# Minibinder design against an IclR-type helix-turn-helix protein

A binder for this site has to cover a largely helical surface where aliphatic and aromatic side chains lie among arginines and glutamates. Burying nonpolar groups is generally favorable, whereas stripping water from the charges beside them has a cost. The target was an HTH iclR-type domain-containing protein from unclassified Elusimicrobiota, possibly just one domain of it.

Target sequence: MKTCSEKFGLLLAHFFLGEREALTVSGAARLSGLRPREARVLLEILAQEGLLCAGGQGERTFLADTWSSRYRCCLKAYRRQVRTS

Starting minibinder, 92 residues: PKKKLVKKLAALAKDFAKRMEKAFASDDDDDDAAYKAFRDFKKGVEKVMNSPAMIKIIPDPEKRKNFVAVILAVFANSPDEDLIEEYLEEMA

The predicted pose of the binder on its target:
């Protein structure tokens, strides 16, 4: 069974390396293996920190905020981490 | 002094990961515990990044602010002191 940290890593991979497709809370839960409640908390934290945009009518969706300096700084760091591991 | 700062950042990330794991493992699923763990983590990282020793290393406050997000996004699930140190050196 994967830890919470490893499941969070799958969400990060989606938004920094993957397709970067917008995810609902339920979509993030399915992709990562997190429960929907866990996924919502982590997505909201990422949005609060300026890495994701939250939007949508009805069920919220989360998308990488690719224009923010914080997203670009984290992308650079994430790419470095992948390269050295 | 740089290695001490890196150790503090890594310890904060490990504590955050442990507290999030506990909050999510509870049958009661207390979202307040998860958000508190994050707030405590962010406060701790901000305290380290705004310390006099860190300001000497990274004088630019925007870079220090962005480092909070870097620690959260890329190091929270697997804190690596060597990688944290590399990113500090890049930003210096």
């Amino acid at each position: 069974m994967k830890t919470c940290s490893e499941k969070f890593g799958l969400l990060l991979a989606h938004f920094f390396l993957g397709e970067r497709e917008a995810l609902t809370v339920s979509g993030a839960a399915r992709l990562s293996g997190l429960r929907p409640r866990e996924a919502r908390v982590l997505l909201e934290i990422l949005a609060q920190e300026g890495l994701l945009c939250a939007g949508g009518q009805g069920e919220r969706t989360f998308l990488a905020d690719t224009w923010s300096s914080r997203y670009r700084c984290c992308l650079k760091a994430y790419r470095r981490q992948v390269r050295t591991s | 002094p740089k290695k001490k700062l890196v150790k503090k950042l890594a310890a904060l990330a490990k504590d955050f990961a442990k507290r999030m794991e506990k909050a999510f493992a509870s049958d009661d699923d207390d979202d307040d515990a998860a958000y508190k763990a994050f707030r405590d983590f962010k406060k701790g990282v901000e305290k380290v990044m705004n310390s006099p020793a860190m300001i000497k290393i990274i004088p630019d406050p925007e870079k220090r602010k962005n480092f909070v997000a870097v620690i959260l996004a890329v190091f929270a699930n697997s804190p690596d002191e060597d990688l944290i140190e590399e990113y500090l050196e890049e930003m210096a």

All structures and binding effects described here were computed, not measured. Every mutation was in the binder, and each mutant was made from and compared with the parent sequence, meaning the best design up to that point.

## The loop and start of helix 2

The D29→W, D31→W mutant seemed, by prediction, to bind the target less strongly than the parent sequence. Binder D29, in the loop, had formed salt bridges with target R35 and R37, and binder D31, in helix 2, with target R37 and R40. Both tryptophans lay against target R37, and W31 also against target R40, but the salt bridges were gone. Neutral rings were probably a poor exchange for carboxylates beside three arginines, although the two mutations were not tested separately.

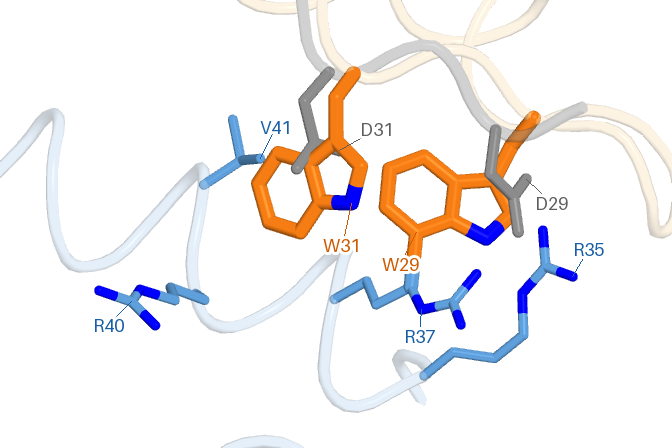
D29→W and D31→W, with old side chains in gray, new ones in orange, and target R35, R37, R40 and V41 in blue. These views use one predicted model apiece and draw its polar contacts as dashes; some don't hold up in repeat predictions, and the text doesn't count them.

## Helices 2 and 4 and their neighbors

The double substitution F38→I, E86→Q was predicted to reduce affinity. In binder helix 2, F38 had rested on target I45 and E49, and the smaller isoleucine kept only I45. Position 86, in helix 5, just grazed target R80 either way. Shorter reach at position 38 was a plausible cause, but the lost charge at 86 may have contributed.

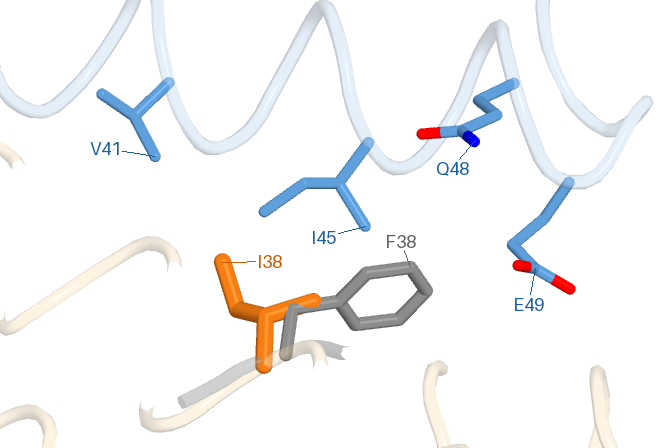
F38→I beside target V41, I45, Q48 and E49.

Given V74→S, the binder was expected to bind about as before, and the parent sequence was retained. This helix 4 valine had contacted target A77 and Y78, while serine only brushed target Q81. New contacts elsewhere, including binder M20 with target L42 and binder F75 with target F8, may have offset the loss.

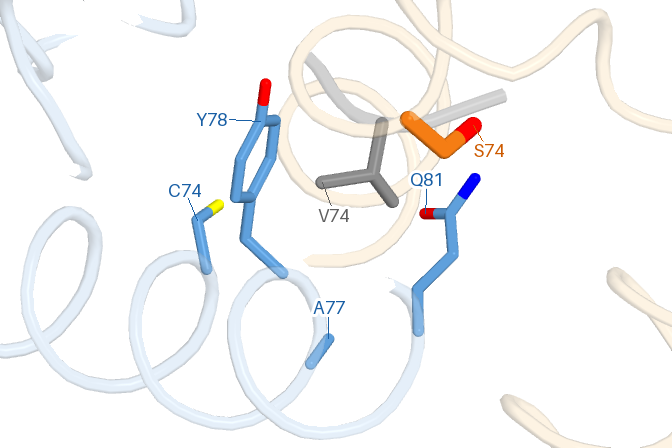
V74→S beside target C74, A77, Y78 and Q81.

When binding was assessed for F38→Y, the mutant was predicted to bind more strongly than the parent sequence. Tyrosine kept the ring's contacts with target I45 and E49, reached target Q48 and formed a hydrogen bond to E49. A hydroxyl-tipped ring appeared to suit this boundary between nonpolar and polar surface. The mutation was carried forward.

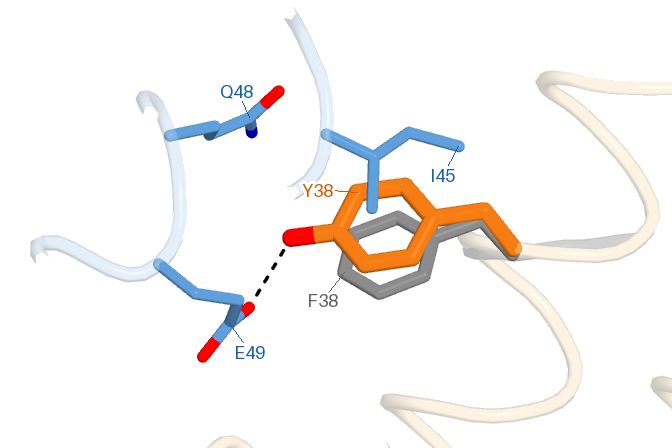
F38→Y beside target I45, Q48 and E49.

The E21→D, Y38→W mutant appeared in the models to bind less strongly than its parent sequence. In helix 1, binder E21 had touched target C4 and hydrogen-bonded to its backbone, whereas the shorter aspartate bonded to the backbone of target S5. Tryptophan still met target I45 and E49 but lacked the Q48 contact and the hydrogen bond. Losing what tyrosine had added could explain the result, though D21 may have shared the blame.

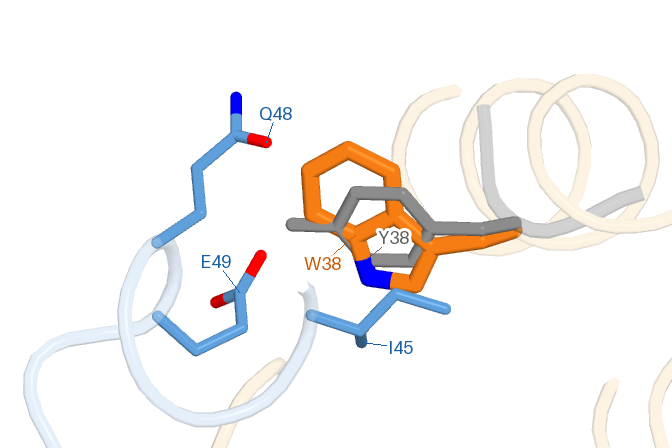
Y38→W beside target I45, Q48 and E49.

## Helix 1, helix 4 and the following loop

Together, F24→R and L72→F greatly reduced predicted affinity. Binder F24, in helix 1, had nestled among target C4, E38, V41 and L42. Arginine made a salt bridge to E38, but it left V41 and L42 and brought its positive charge near target K7. In helix 4, binder F72 kept the leucine's contacts with target F8 and I45 while trading E49 for L46. The lost nonpolar packing at position 24 was a likely cause, though not an isolated one.

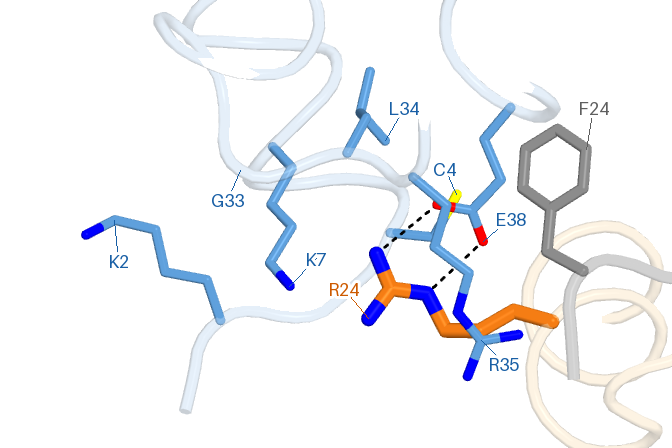
F24→R with nearby target residues, including C4, K7, R35 and E38.

With V68→S and V70→F, both in helix 4, the binder was expected to bind far worse. Binder V68 had been in marginal contact with target E49, and serine found no lasting partner. At position 70, phenylalanine met target A77 instead of target C74. The hydrogen bond from binder N66 to target R70 also vanished, as did the contact of binder A73 with target F16. One or both mutations may therefore have changed how the helix sat.

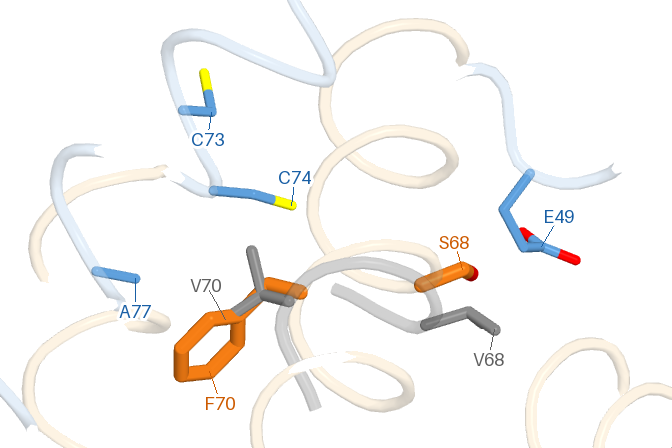
V68→S and V70→F beside target E49, C73, C74 and A77.

For V70→L, computed binding was about as strong as that of the parent sequence, and the mutation was not kept. Leucine also switched from target C74 to A77, while binder V74 lost its own contact with A77. The packing seemed to have been redistributed with no net benefit.

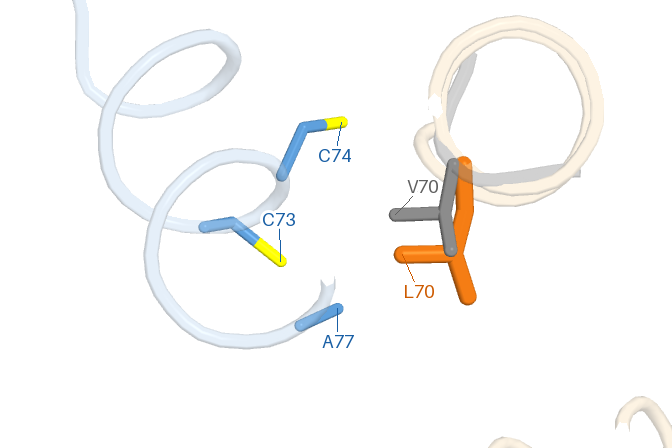
V70→L beside target C73, C74 and A77.

The N77→F mutant seemed, as modelled, to bind less strongly than the parent sequence. Binder N77, in the loop after helix 4, had hydrogen-bonded to the backbone of target G9. Phenylalanine exchanged that bond for contacts with target S5 and F8, but binder Y35, A69 and A73 lost touch with target I45, L51 and F16, respectively. Accommodating the large ring may have disturbed the fit elsewhere.

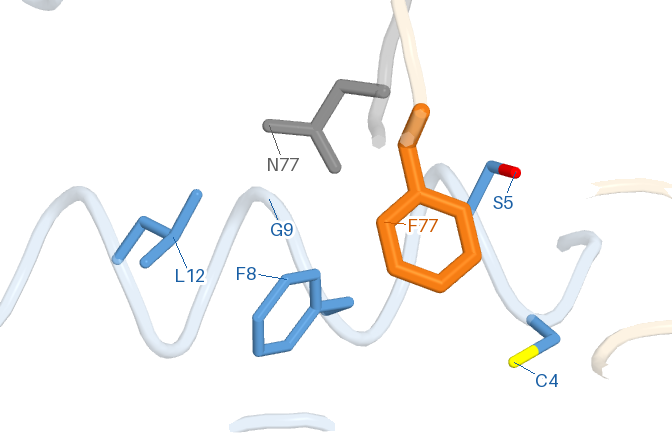
N77→F beside target C4, S5, F8, G9 and L12.

The paired substitutions A17→M and N77→V greatly enhanced predicted affinity. Binder A17, in helix 1, had made no consistent contact, whereas methionine reached target C4, S5 and F8. Valine gave up the hydrogen bond to target G9 and also settled against F8. A flexible side chain and a compact one plausibly covered this aromatic patch well enough to outweigh the lost polar contacts, which included the salt bridge from binder E90 to target K76. Neither mutation could be credited alone, and both were carried forward.

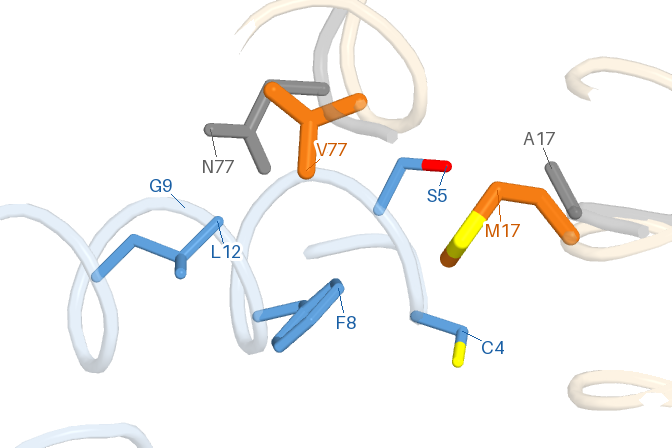
A17→M and N77→V beside target C4, S5, F8, G9 and L12.

If given V68→R and V70→L, the binder was predicted to bind far worse than the new parent sequence. Binder V68 had by now been resting against target E49. Arginine formed a salt bridge there, while the bridge from binder K42 to the same glutamate disappeared. Leucine made fuller contact than valine with target C73, C74 and A77. Because V70→L had been neutral in the earlier background, the arginine was the likelier culprit.

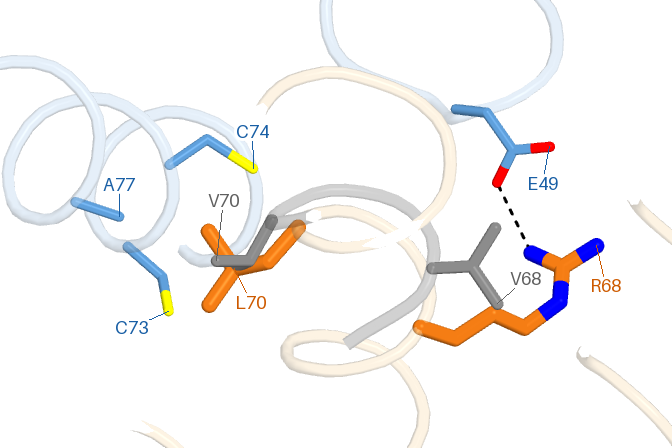
V68→R and V70→L beside target E49, C73, C74 and A77.

## Helices 1 and 5

Assessment of M17→Y with Y87→Q predicted much weaker binding than for the parent sequence. Binder Y17 touched target S5 and hydrogen-bonded to its backbone, but lacked the methionine's contacts with target C4 and F8. In helix 5, binder Q87 stayed against target A77 and added a hydrogen bond to target R80. The new bonds apparently did not repay the lost nonpolar contacts, which included those of binder L72 with target F8 and L46. Either mutation could have been responsible.

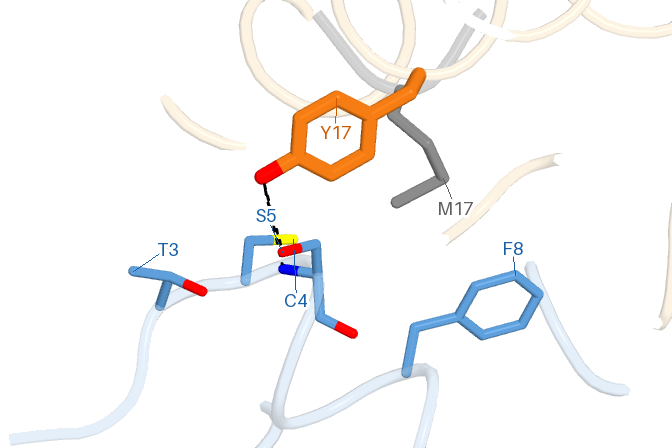
M17→Y beside target T3, C4, S5 and F8.

The E90→D substitution was roughly neutral for predicted affinity and was not adopted. Both acids formed a salt bridge from binder helix 5 to target R80, suggesting that the flexible arginine could accommodate either length.

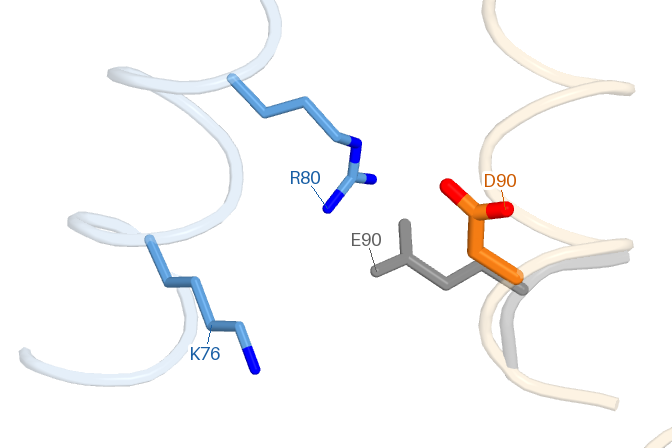
E90→D beside target K76 and R80.

## Around the target's central helix and R70

Given F24→R and K65→D, the binder was expected to bind much worse. Binder R24 again paired with target E38, approached target K7 and lost the ring's contacts with target V41 and L42, this time along with C4. In helix 4, binder K65 had only skimmed target R70, whereas aspartate formed a salt bridge with it. Both mutants containing R24 thus fared badly despite new charge pairs, which implicated the loss of phenylalanine without proving it.

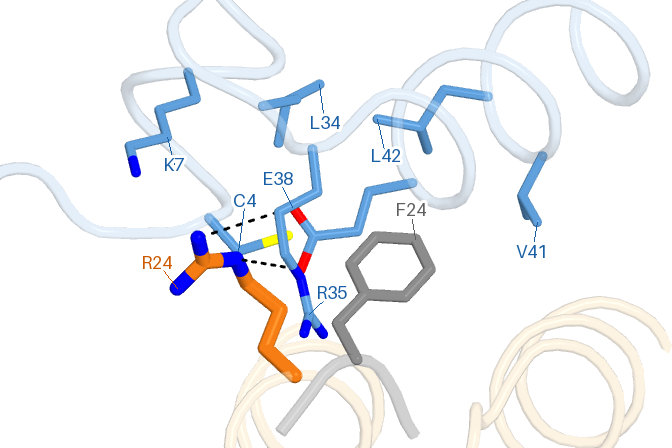
F24→R with nearby target residues, including C4, K7, E38, V41 and L42.

For Y35→F, in helix 2, modelled binding was about as strong as that of the parent sequence, which stayed in place. Phenylalanine preserved the contacts with target V41 and I45 and lay against target E44 instead of hydrogen-bonding to it. Here the ring seemed sufficient, in contrast to position 38, where adding the hydroxyl had helped.

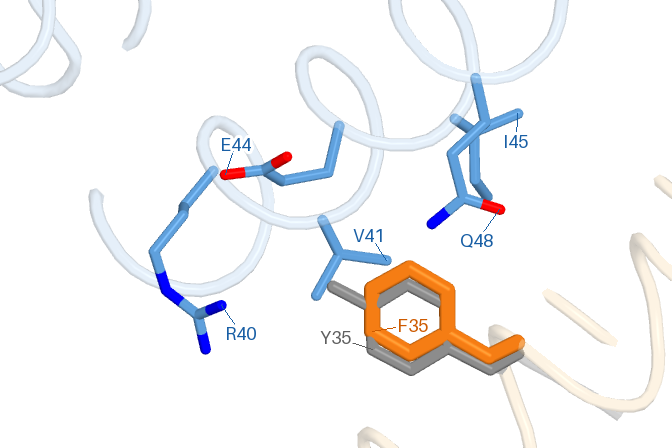
Y35→F beside target R40, V41, E44, I45 and Q48.

The single mutant V68→R appeared, by computation, to bind far less strongly than the parent sequence. Arginine again replaced the valine's contact with target E49 by a salt bridge, and binder K42 again lost its own bridge to E49. Binder Y35 and N66 also lost packing against target I45 and R70, respectively. This mutation alone was enough for a large predicted loss, perhaps because it competed for a charge that already had a partner and crowded the interface.

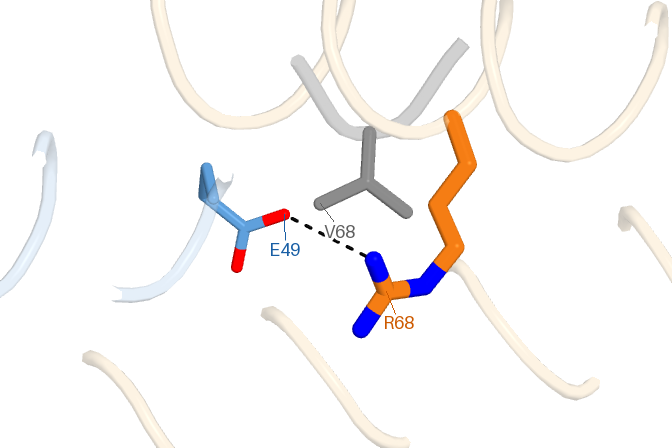
V68→R beside target E49.

## The whole interface

The best design carried A17→M, F38→Y and N77→V. It was predicted to bind far better than the starting minibinder, and its interface was modelled with confidence.

Final sequence: PKKKLVKKLAALAKDFMKRMEKAFASDDDDDDAAYKAYRDFKKGVEKVMNSPAMIKIIPDPEKRKNFVAVILAVFAVSPDEDLIEEYLEEMA

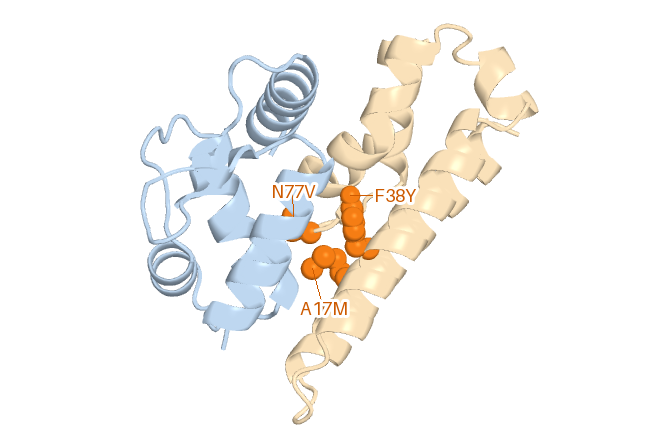
The final complex, with the target in pale blue, the binder in pale orange and the side chains that differ from the start as orange spheres.

The predictions favored nonpolar coverage of two target patches. Around target F8, they preferred flexible M17 together with compact V77 on the binder. Along target V41, L42 and I45, the binder's aromatic residues F24, Y35 and Y38 carried the interface, and binder L72 spanned both patches. Position 38 did best with a hydroxyl for target E49, while position 35 accepted either tyrosine or phenylalanine.

Among the charges, the predictions favored keeping the binder's D29 and D31 pair near target R37 and R40, binder K42 paired with target E49, and an acid of either length at position 90 facing target R80. Binder position 70 tolerated leucine and position 74 tolerated serine, while position 68 was best left as valine.

The clearest changes to avoid were arginine at binder position 68 and phenylalanine at 77. Double mutants also argued against arginine at 24 and, less firmly, against tyrosine at 17 and isoleucine or tryptophan at 38. In these predictions, a new salt bridge or hydrogen bond seldom paid off when it displaced nonpolar packing or an existing charge pair.